The starting design is a 121-residue nanobody that sits against the helices and loops of an ankyrin repeat domain-containing protein from Actinomycetes, mostly using its CDR2 and CDR3 loops.

Target sequence: MTPAHLAVEMEDLPRLRELLDGGADIEEVDGELTLLQHAIDTEIDGHTQTGEPLHVDVTAYLLARGADPLASPLASGAGSALHMAQLRGHWLAVALIEAFVKRRG

Starting nanobody: ELQLVESGGGLVQAGGSLTVSCAASGSISGFVVLGWSRQAPGKERELVAGIYRLGLTRYADTVKGRFTISRDNAKNTLYLQMNSLKPEDTAMYYCAALTPENYKSVGYNYWGQGTQVTVSG

Predicted structure:
């Protein structure tokens, strides 16, 4: 378990920024998830398990730092971060990623 | 102060199954990660499986598909179900926990004493 994945799990954006500025790989994989996939999972699980309002700030920050929402190299069969957001019903992440990809396209 | 006590280790034949348990002296529902690590004689300790506070699980490649981590928050107990055991799984198995106040530190901050699992061929 890597420090960056822990920061994503804790939704600790100041710590995540510190680690990425320090050279952590934005595409780092732990437990078959990229940081971006982990962020989407944490955001939707937090919403569904606790009833807290759905938020998208960890996902948004990782996209801003250059995470690839369309990469799907993982053996888990989870697909891309976009596919995972669609499957899990994380509509804020879907909207953000689709807008981000369209503007870059 | 959190105490972690493993149990359920023993001798088992290759291809067999075993469940090890970890009893916590306090609530486990607020931890960042609960996990199982193992150490074979002369080897470094390695992560086997972990479960994040919201239920996301992870496994080492060497155990994926054979081992299952789970928890029972009401009983403050962590489990590792080990199926299709191999001689290479022989090790001391340790329960570990990482708390929110210490998550920026390196590594888990609570460890059990370990339970021995021996797989004979």
């Amino acid at each position: 378990m890597t420090p960056a994945h822990l920061a994503v799990e804790m939704e600790d954006l100041p710590r995540l920024r510190e680690l990425l500025d320090g050279g952590a790989d934005i595409e780092e994989v732990d437990g078959e998830l990229t940081l971006l996939q982990h962020a989407i999972d944490t955001e939707i699980d937090g919403h569904t398990q606790t009833g807290e309002p759905l938020h998208v700030d960890v996902t948004a920050y990782l996209l801003a730092r250059g995470a690839d929402p369309l990469a799907s190299p993982l053996a888990s069969g989870a697909g891309s971060a976009l596919h995972m957001a669609q499957l899990r019903g994380h509509w804020l992440a879907v909207a953000l990623i689709e807008a981000f990809v369209k503007r870059r396209g | 102060e959190l105490q972690l006590v493993e149990s359920g280790g023993g001798l088992v034949q290759a291809g067999g199954s075993l469940t090890v348990s970890c009893a916590a002296s306090g609530s486990i529902s607020g931890f960042v990660v609960l996990g199982w690590s193992r150490q074979a004689p002369g080897k470094e300790r390695e992560l086997v499986a972990g479960i994040y506070r919201l239920g996301l699980t992870r496994y080492a490649d060497t155990v994926k598909g054979r081992f299952t981590i789970s928890r029972d928050n009401a009983k403050n107990t962590l489990y590792l179900q080990m199926n299709s055991l191999k001689p290479e799984d022989t090790a001391m198995y340790y329960c570990a926990a990482l708390t929110p106040e210490n998550y920026k530190s390196v590594g888990y901050n609570y460890w059990g004493q370990g339970t021995q699992v021996t797989v004979s061929g």

Residues are numbered sequentially along each chain, not by an antibody scheme. The binder's CDR2 spans a broad patch that includes target Glu9, Asp30, Leu33 and Gln49. CDR3 covers target Leu6, Met10, Asp12 and Arg15, while CDR1 also meets Met10. Every structure and outcome here is a model's prediction, not an experimental result. Each round makes one substitution in the running best, which at first is the starting nanobody.

Binder Tyr52, in CDR2, rests against target Met1 and Glu9. Can you tell whether p.Tyr52Thr damages the interface? Yes, binding likely suffers. The variant cannot be placed reliably on the target, so its contacts are unknown. Threonine may be too short to cover the surface that the ring does.

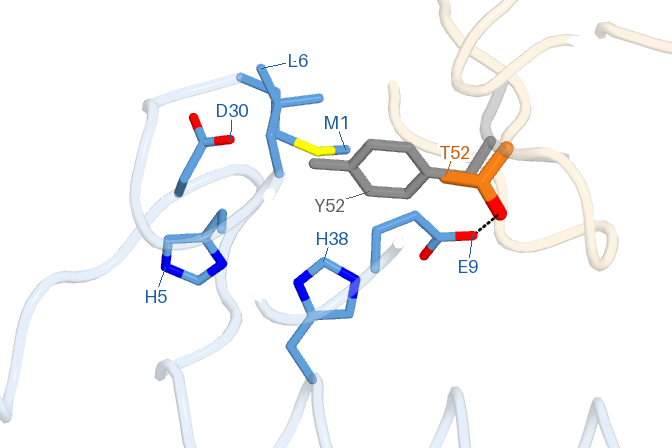
The p.Tyr52Thr site, with the old side chain in gray, the new one in orange, and target residues including Met1 and Glu9 in blue. These views use one predicted model apiece and draw its polar contacts as dashes; some don't hold up in repeat predictions, and the text doesn't count them.

In CDR3, binder Tyr103 lies against target Leu6, Met10 and Asp12, and hydrogen-bonds to that aspartate. If p.Tyr103Gly were the only difference from the running best, would binding remain the same? No, it is predicted to decrease. No trustworthy bound arrangement emerges. Glycine has no side chain, so it presumably leaves the hydrophobic patch uncovered, and it may also loosen the loop.

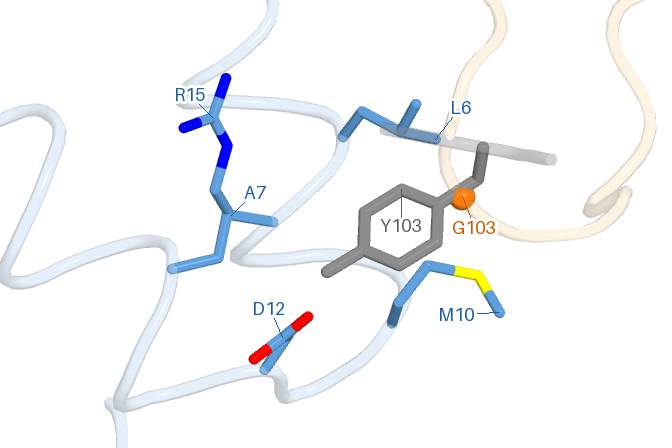
The p.Tyr103Gly site beside target Leu6, Met10 and Asp12.

Next door, binder Lys104 forms a salt bridge with target Asp12 and touches Arg15. Does p.Lys104Asn compromise recognition of the target? Yes, predicted recognition is compromised. The model leaves the complex uncertain, but a shorter, neutral asparagine cannot keep the charge pairing, which is a plausible cause.

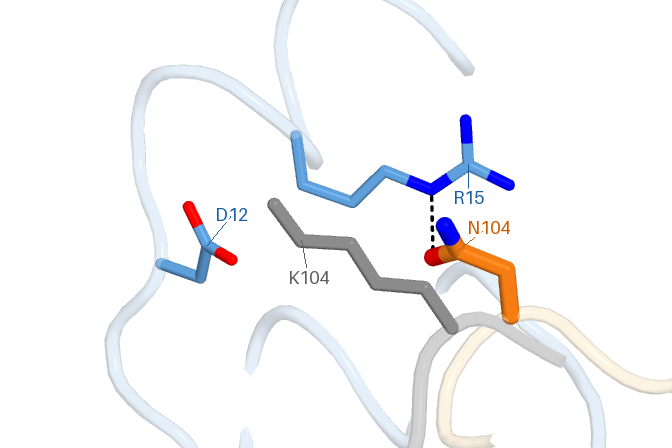
The p.Lys104Asn substitution with target Asp12 and Arg15.

Binder Tyr108, also in CDR3, has no consistent target contact in the starting design. Does p.Tyr108Asn damage the interface? Yes, binding likely suffers. The variant has no dependable placement, and the contacts do not explain the loss. Perhaps an aromatic ring here supports the loop's shape.

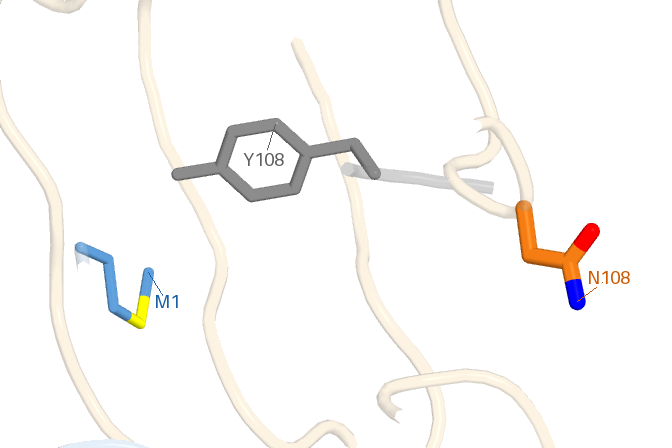
The p.Tyr108Asn variant laid onto the earlier design's pose, near target Met1.

Binder Tyr103 offers its ring to target Leu6 and Met10 and a hydrogen bond to Asp12. Would binding stay the same with p.Tyr103Lys? No, it is expected to decrease, and the model settles on no clear complex. Lysine could in principle pair with the aspartate, but a flexible, charged chain seems a poor replacement for a broad ring over hydrophobic residues.

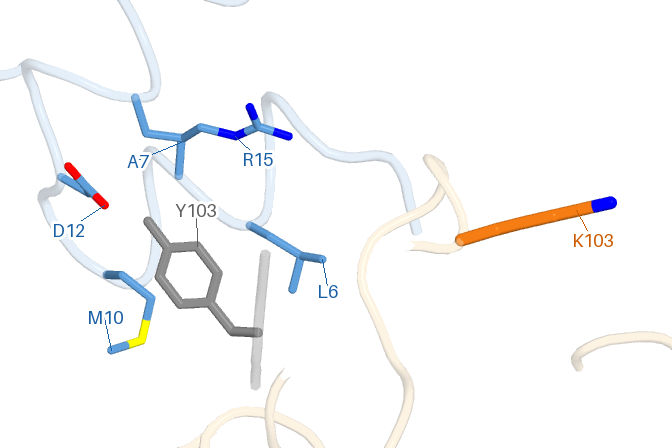
The p.Tyr103Lys variant overlaid on the earlier pose, with target Leu6, Met10 and Asp12.

Binder Arg58, in CDR2, lies along target loop residues Asp30 and Gly31, making a salt bridge to Asp30. Does p.Arg58Tyr compromise recognition? No, predicted recognition is about the same, and the starting design remains the running best. Tyrosine keeps only the Gly31 contact. Binder Tyr52 and Leu54 each give up some packing but gain hydrogen bonds, to target Asp30 and Glu9 respectively, which may offset the missing salt bridge.

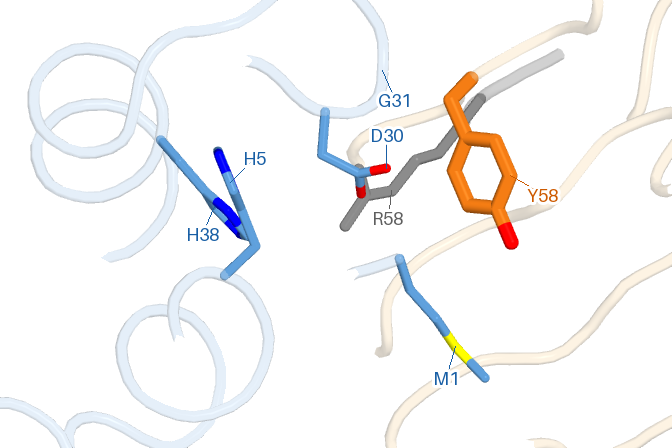
The p.Arg58Tyr site with nearby target residues, including Asp30 and Gly31.

In CDR1, binder Val32 leans on target Met10. Would you expect p.Val32Ile to harm the interface? Yes, binding likely suffers. There is no reliable structure to inspect, but isoleucine is just as nonpolar and only one carbon larger, so space may be tight.

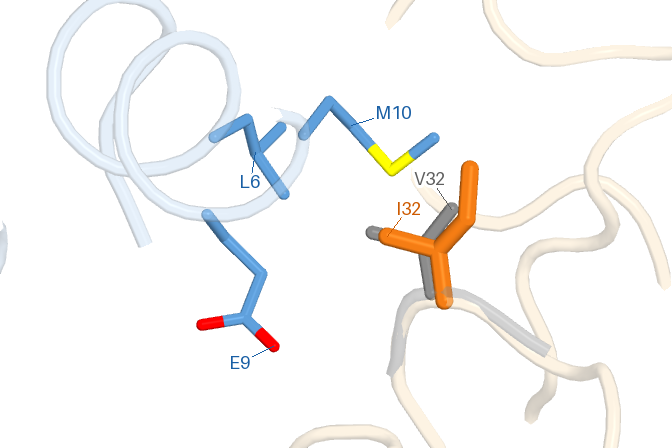
The p.Val32Ile variant laid onto the earlier pose, beside target Leu6, Glu9 and Met10.

Binder Leu56, in CDR2, makes a hydrophobic contact with target Leu33. With p.Leu56Phe as the only change, would binding remain the same? No, it is predicted to fall. How this variant would sit is unclear. A rigid ring may fit this spot less well than leucine's smaller, branched chain.

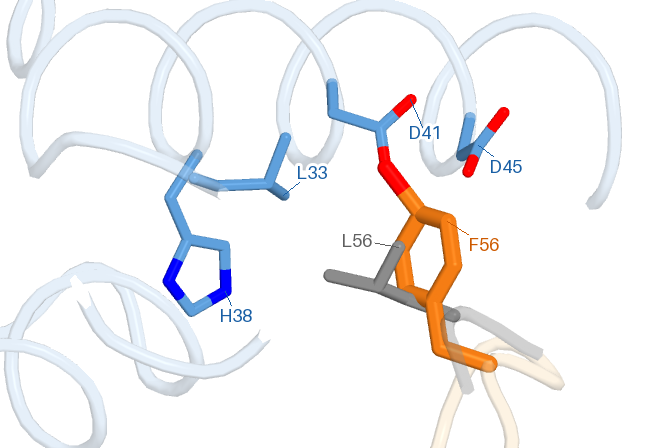
The p.Leu56Phe site among target Leu33, His38, Asp41 and Asp45.

Binder Leu54, in the same loop, touches Asp45 and Gln49 on a target helix, and its backbone hydrogen-bonds to Gln49. Does p.Leu54Phe compromise recognition? No, predicted recognition improves greatly, and the substitution joins the running best. Phenylalanine keeps those contacts and adds target Thr42, Gly46 and Thr50, while binder Arg58 picks up target Met1. Glycine leaves a shallow hollow on a helix face, and the ring probably fills the one at Gly46 better than leucine can.

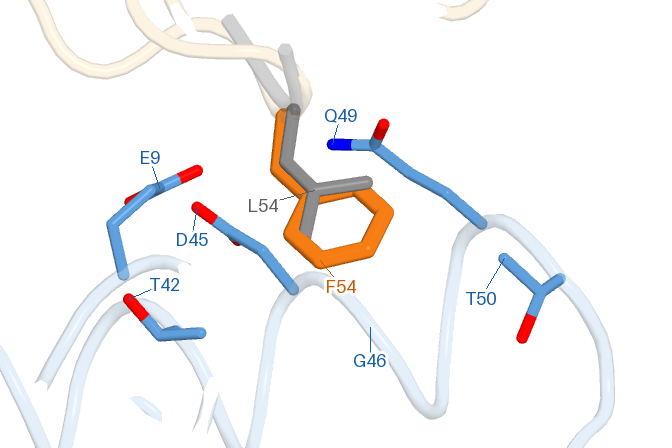
The p.Leu54Phe substitution against target Thr42, Asp45, Gly46, Gln49 and Thr50.

In this new running best, binder Leu56 touches target Leu33, His38 and Asp41. Can you tell whether p.Leu56His damages the interface? Yes, binding likely suffers. Histidine keeps Leu33 and hydrogen-bonds to the backbone of target Gly31, but loses the other two partners, and binder Phe54 slips off target Thr50. The new polar bond apparently does not repay the lost packing.

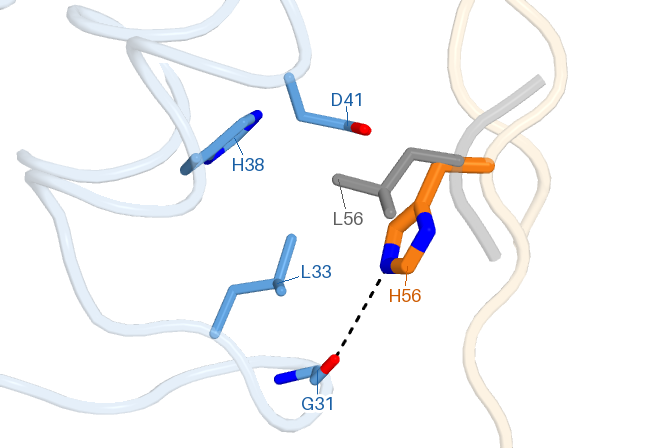
The p.Leu56His site with target Gly31, Leu33, His38 and Asp41.

Binder Phe31, in CDR1, makes no lasting contact with the target. If p.Phe31Ile were the only difference, would binding remain the same? No, it is predicted to increase, so Ile31 is carried forward with Phe54. Isoleucine makes no lasting contact either, leaving the gain unexplained by the interface. An indirect effect on the loop is possible.

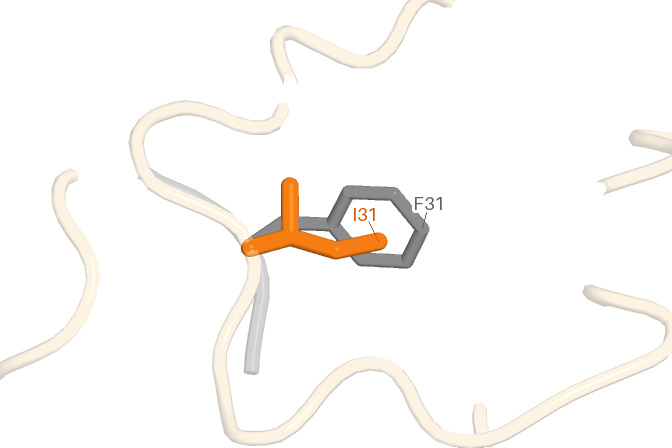
The p.Phe31Ile site, with no target residue close enough to draw.

Binder Arg58 now touches target Met1, Asp30 and Gly31, with its salt bridge to Asp30 intact. Does p.Arg58His compromise recognition? No, modelled recognition is essentially unaffected, and the running best keeps arginine. Histidine only grazes Gly31. Taken with the tyrosine variant, this suggests that the salt bridge adds little, as is often true of charge pairs that must compete with water.

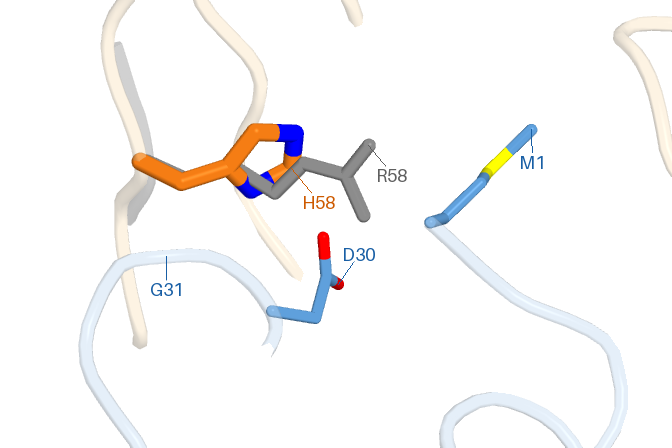
The p.Arg58His substitution near target Met1, Asp30 and Gly31.

Binder Tyr103 still covers target Leu6 and Met10 and hydrogen-bonds to Asp12. Is p.Tyr103His damaging to the interface? Yes, binding likely suffers badly, and the model finds no convincing placement. Histidine is aromatic, but smaller and more polar. Like glycine and lysine, it probably cannot combine hydrophobic cover with a well-placed bond to the aspartate.

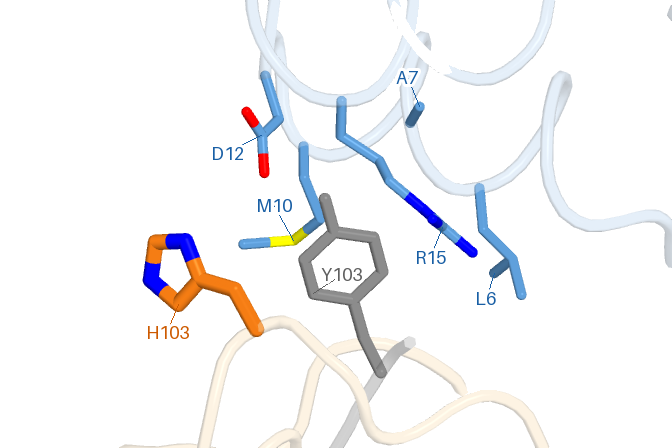
The p.Tyr103His variant overlaid on the earlier pose, with target Leu6, Met10 and Asp12.

In the running best, binder Tyr108 now rests on target Met1. Would binding be unchanged by p.Tyr108Trp? Yes, it is predicted to stay about the same, and the substitution is not kept. Tryptophan only brushes Met1, while binder Tyr52 gains a contact with it. The larger ring seems tolerated without adding useful packing of its own.

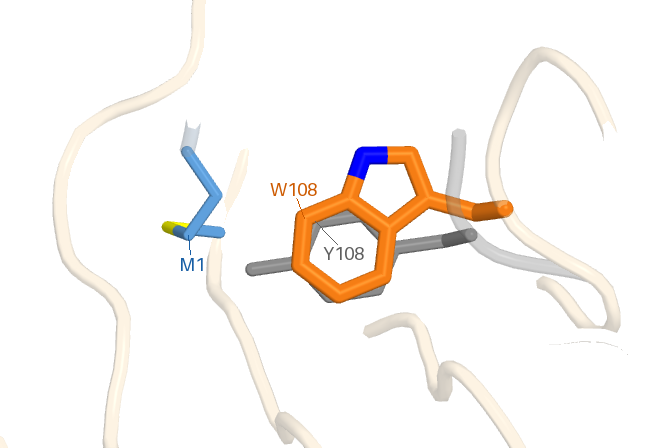
The p.Tyr108Trp site next to target Met1.

That leaves binder Tyr108 against target Met1. Does p.Tyr108Phe compromise recognition? No, predicted recognition improves, and Phe108 joins Ile31 and Phe54 in the running best. The ring still meets Met1. Binder Leu56 and framework Lys64 gain contacts with target Asp41 and Glu32 respectively, while binder Lys104 loses target Arg15. Set beside asparagine and tryptophan, this suggests that a medium-sized, wholly nonpolar ring suits the site, though the shifts elsewhere may contribute.

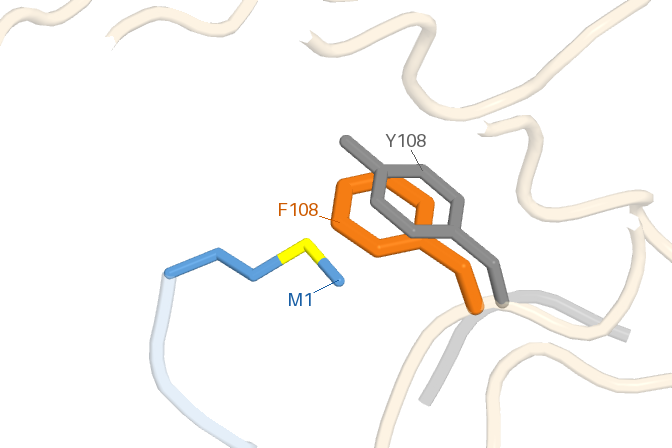
The p.Tyr108Phe site next to target Met1.

Binder Tyr52 now lies against target Glu9 and His38 and hydrogen-bonds to Asp30. Can you tell whether p.Tyr52Val damages the interface? Yes, binding likely suffers. Valine touches target Met1 and Glu9 but reaches neither His38 nor Asp30. Among other shifts, binder Val33 loses target Met1. As with threonine, a short, branched side chain appears unable to span this site.

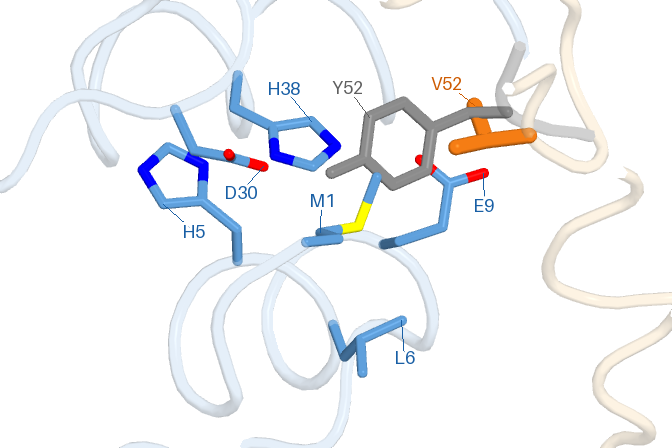
The p.Tyr52Val substitution among target Met1, Glu9, Asp30 and His38.

Binder Phe54 covers target Thr42, Asp45, Gly46, Gln49 and Thr50, with a backbone hydrogen bond to Gln49. If p.Phe54Asn were the only change, would binding remain the same? No, it is predicted to drop sharply. The bound arrangement becomes uncertain. Although much of this helix face is polar, a small amide apparently cannot replace the ring's broad packing surface.

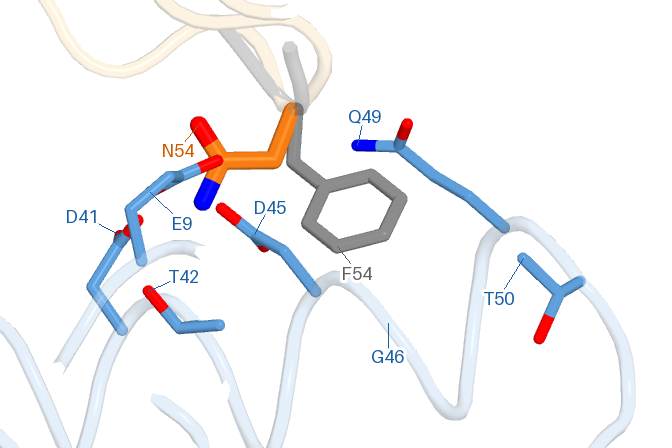
The p.Phe54Asn variant laid onto the earlier pose, with target Thr42, Asp45, Gly46, Gln49 and Thr50.

The running best keeps Phe54 along that target helix, from Thr42 to Thr50. Does p.Phe54Leu, which restores the starting residue, compromise recognition? Yes, predicted recognition is severely compromised. Leucine touches target Thr42 and Asp45, and its backbone hydrogen-bonds to Glu9 and Gln49, but the packing against Gly46, Gln49 and Thr50 is gone. Hydrophobicity alone seems insufficient, even with Ile31 and Phe108 present in the binder.

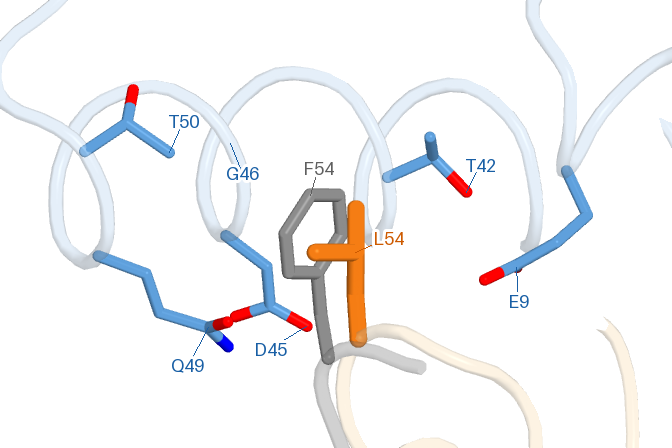
The p.Phe54Leu substitution against target Thr42, Asp45, Gly46, Gln49 and Thr50.

The best design overall carries p.Phe31Ile, p.Leu54Phe and p.Tyr108Phe. It is predicted to bind far better than the starting nanobody, and its interface is modelled with confidence.

Final nanobody: ELQLVESGGGLVQAGGSLTVSCAASGSISGIVVLGWSRQAPGKERELVAGIYRFGLTRYADTVKGRFTISRDNAKNTLYLQMNSLKPEDTAMYYCAALTPENYKSVGFNYWGQGTQVTVSG

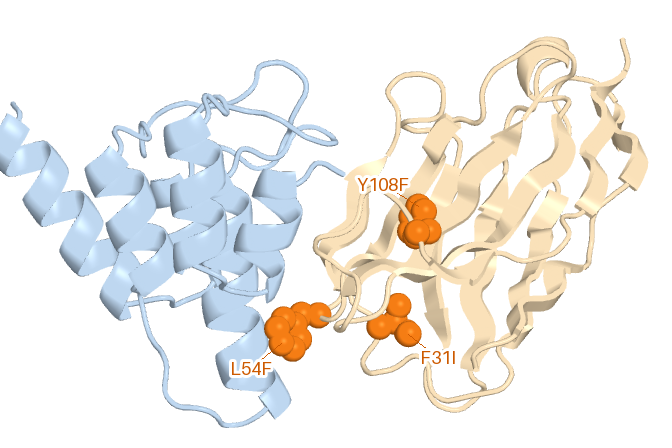
The whole final complex, with the target in pale blue, the binder in pale orange and the side chains that differ from the start as orange spheres.

Against this target, the predictions favor an interface built on aromatic side chains, each matched to its site. Binder position 54 wants phenylalanine, lying along the target helix around Gly46. Position 103 wants tyrosine, which covers target Leu6 and Met10 while bonding to Asp12. Position 52 also does best with tyrosine, reaching target Glu9, His38 and Asp30. At position 108, beside target Met1, phenylalanine is preferred to tyrosine or tryptophan.

Around those rings, the predictions favor modest aliphatic residues, with binder Val32 against target Met10 and binder Leu56 against target Leu33, plus a positive charge at binder position 104 for target Asp12. Isoleucine is preferred to phenylalanine at binder position 31, for reasons the contacts do not reveal. Position 58 is the forgiving one, accepting tyrosine or histidine despite the loss of a salt bridge. The changes to avoid, by these predictions, are smaller side chains at 52, 54, 103 or 108 that give up the six-membered ring, extra bulk at 32, a ring at 56, and loss of the charge at 104.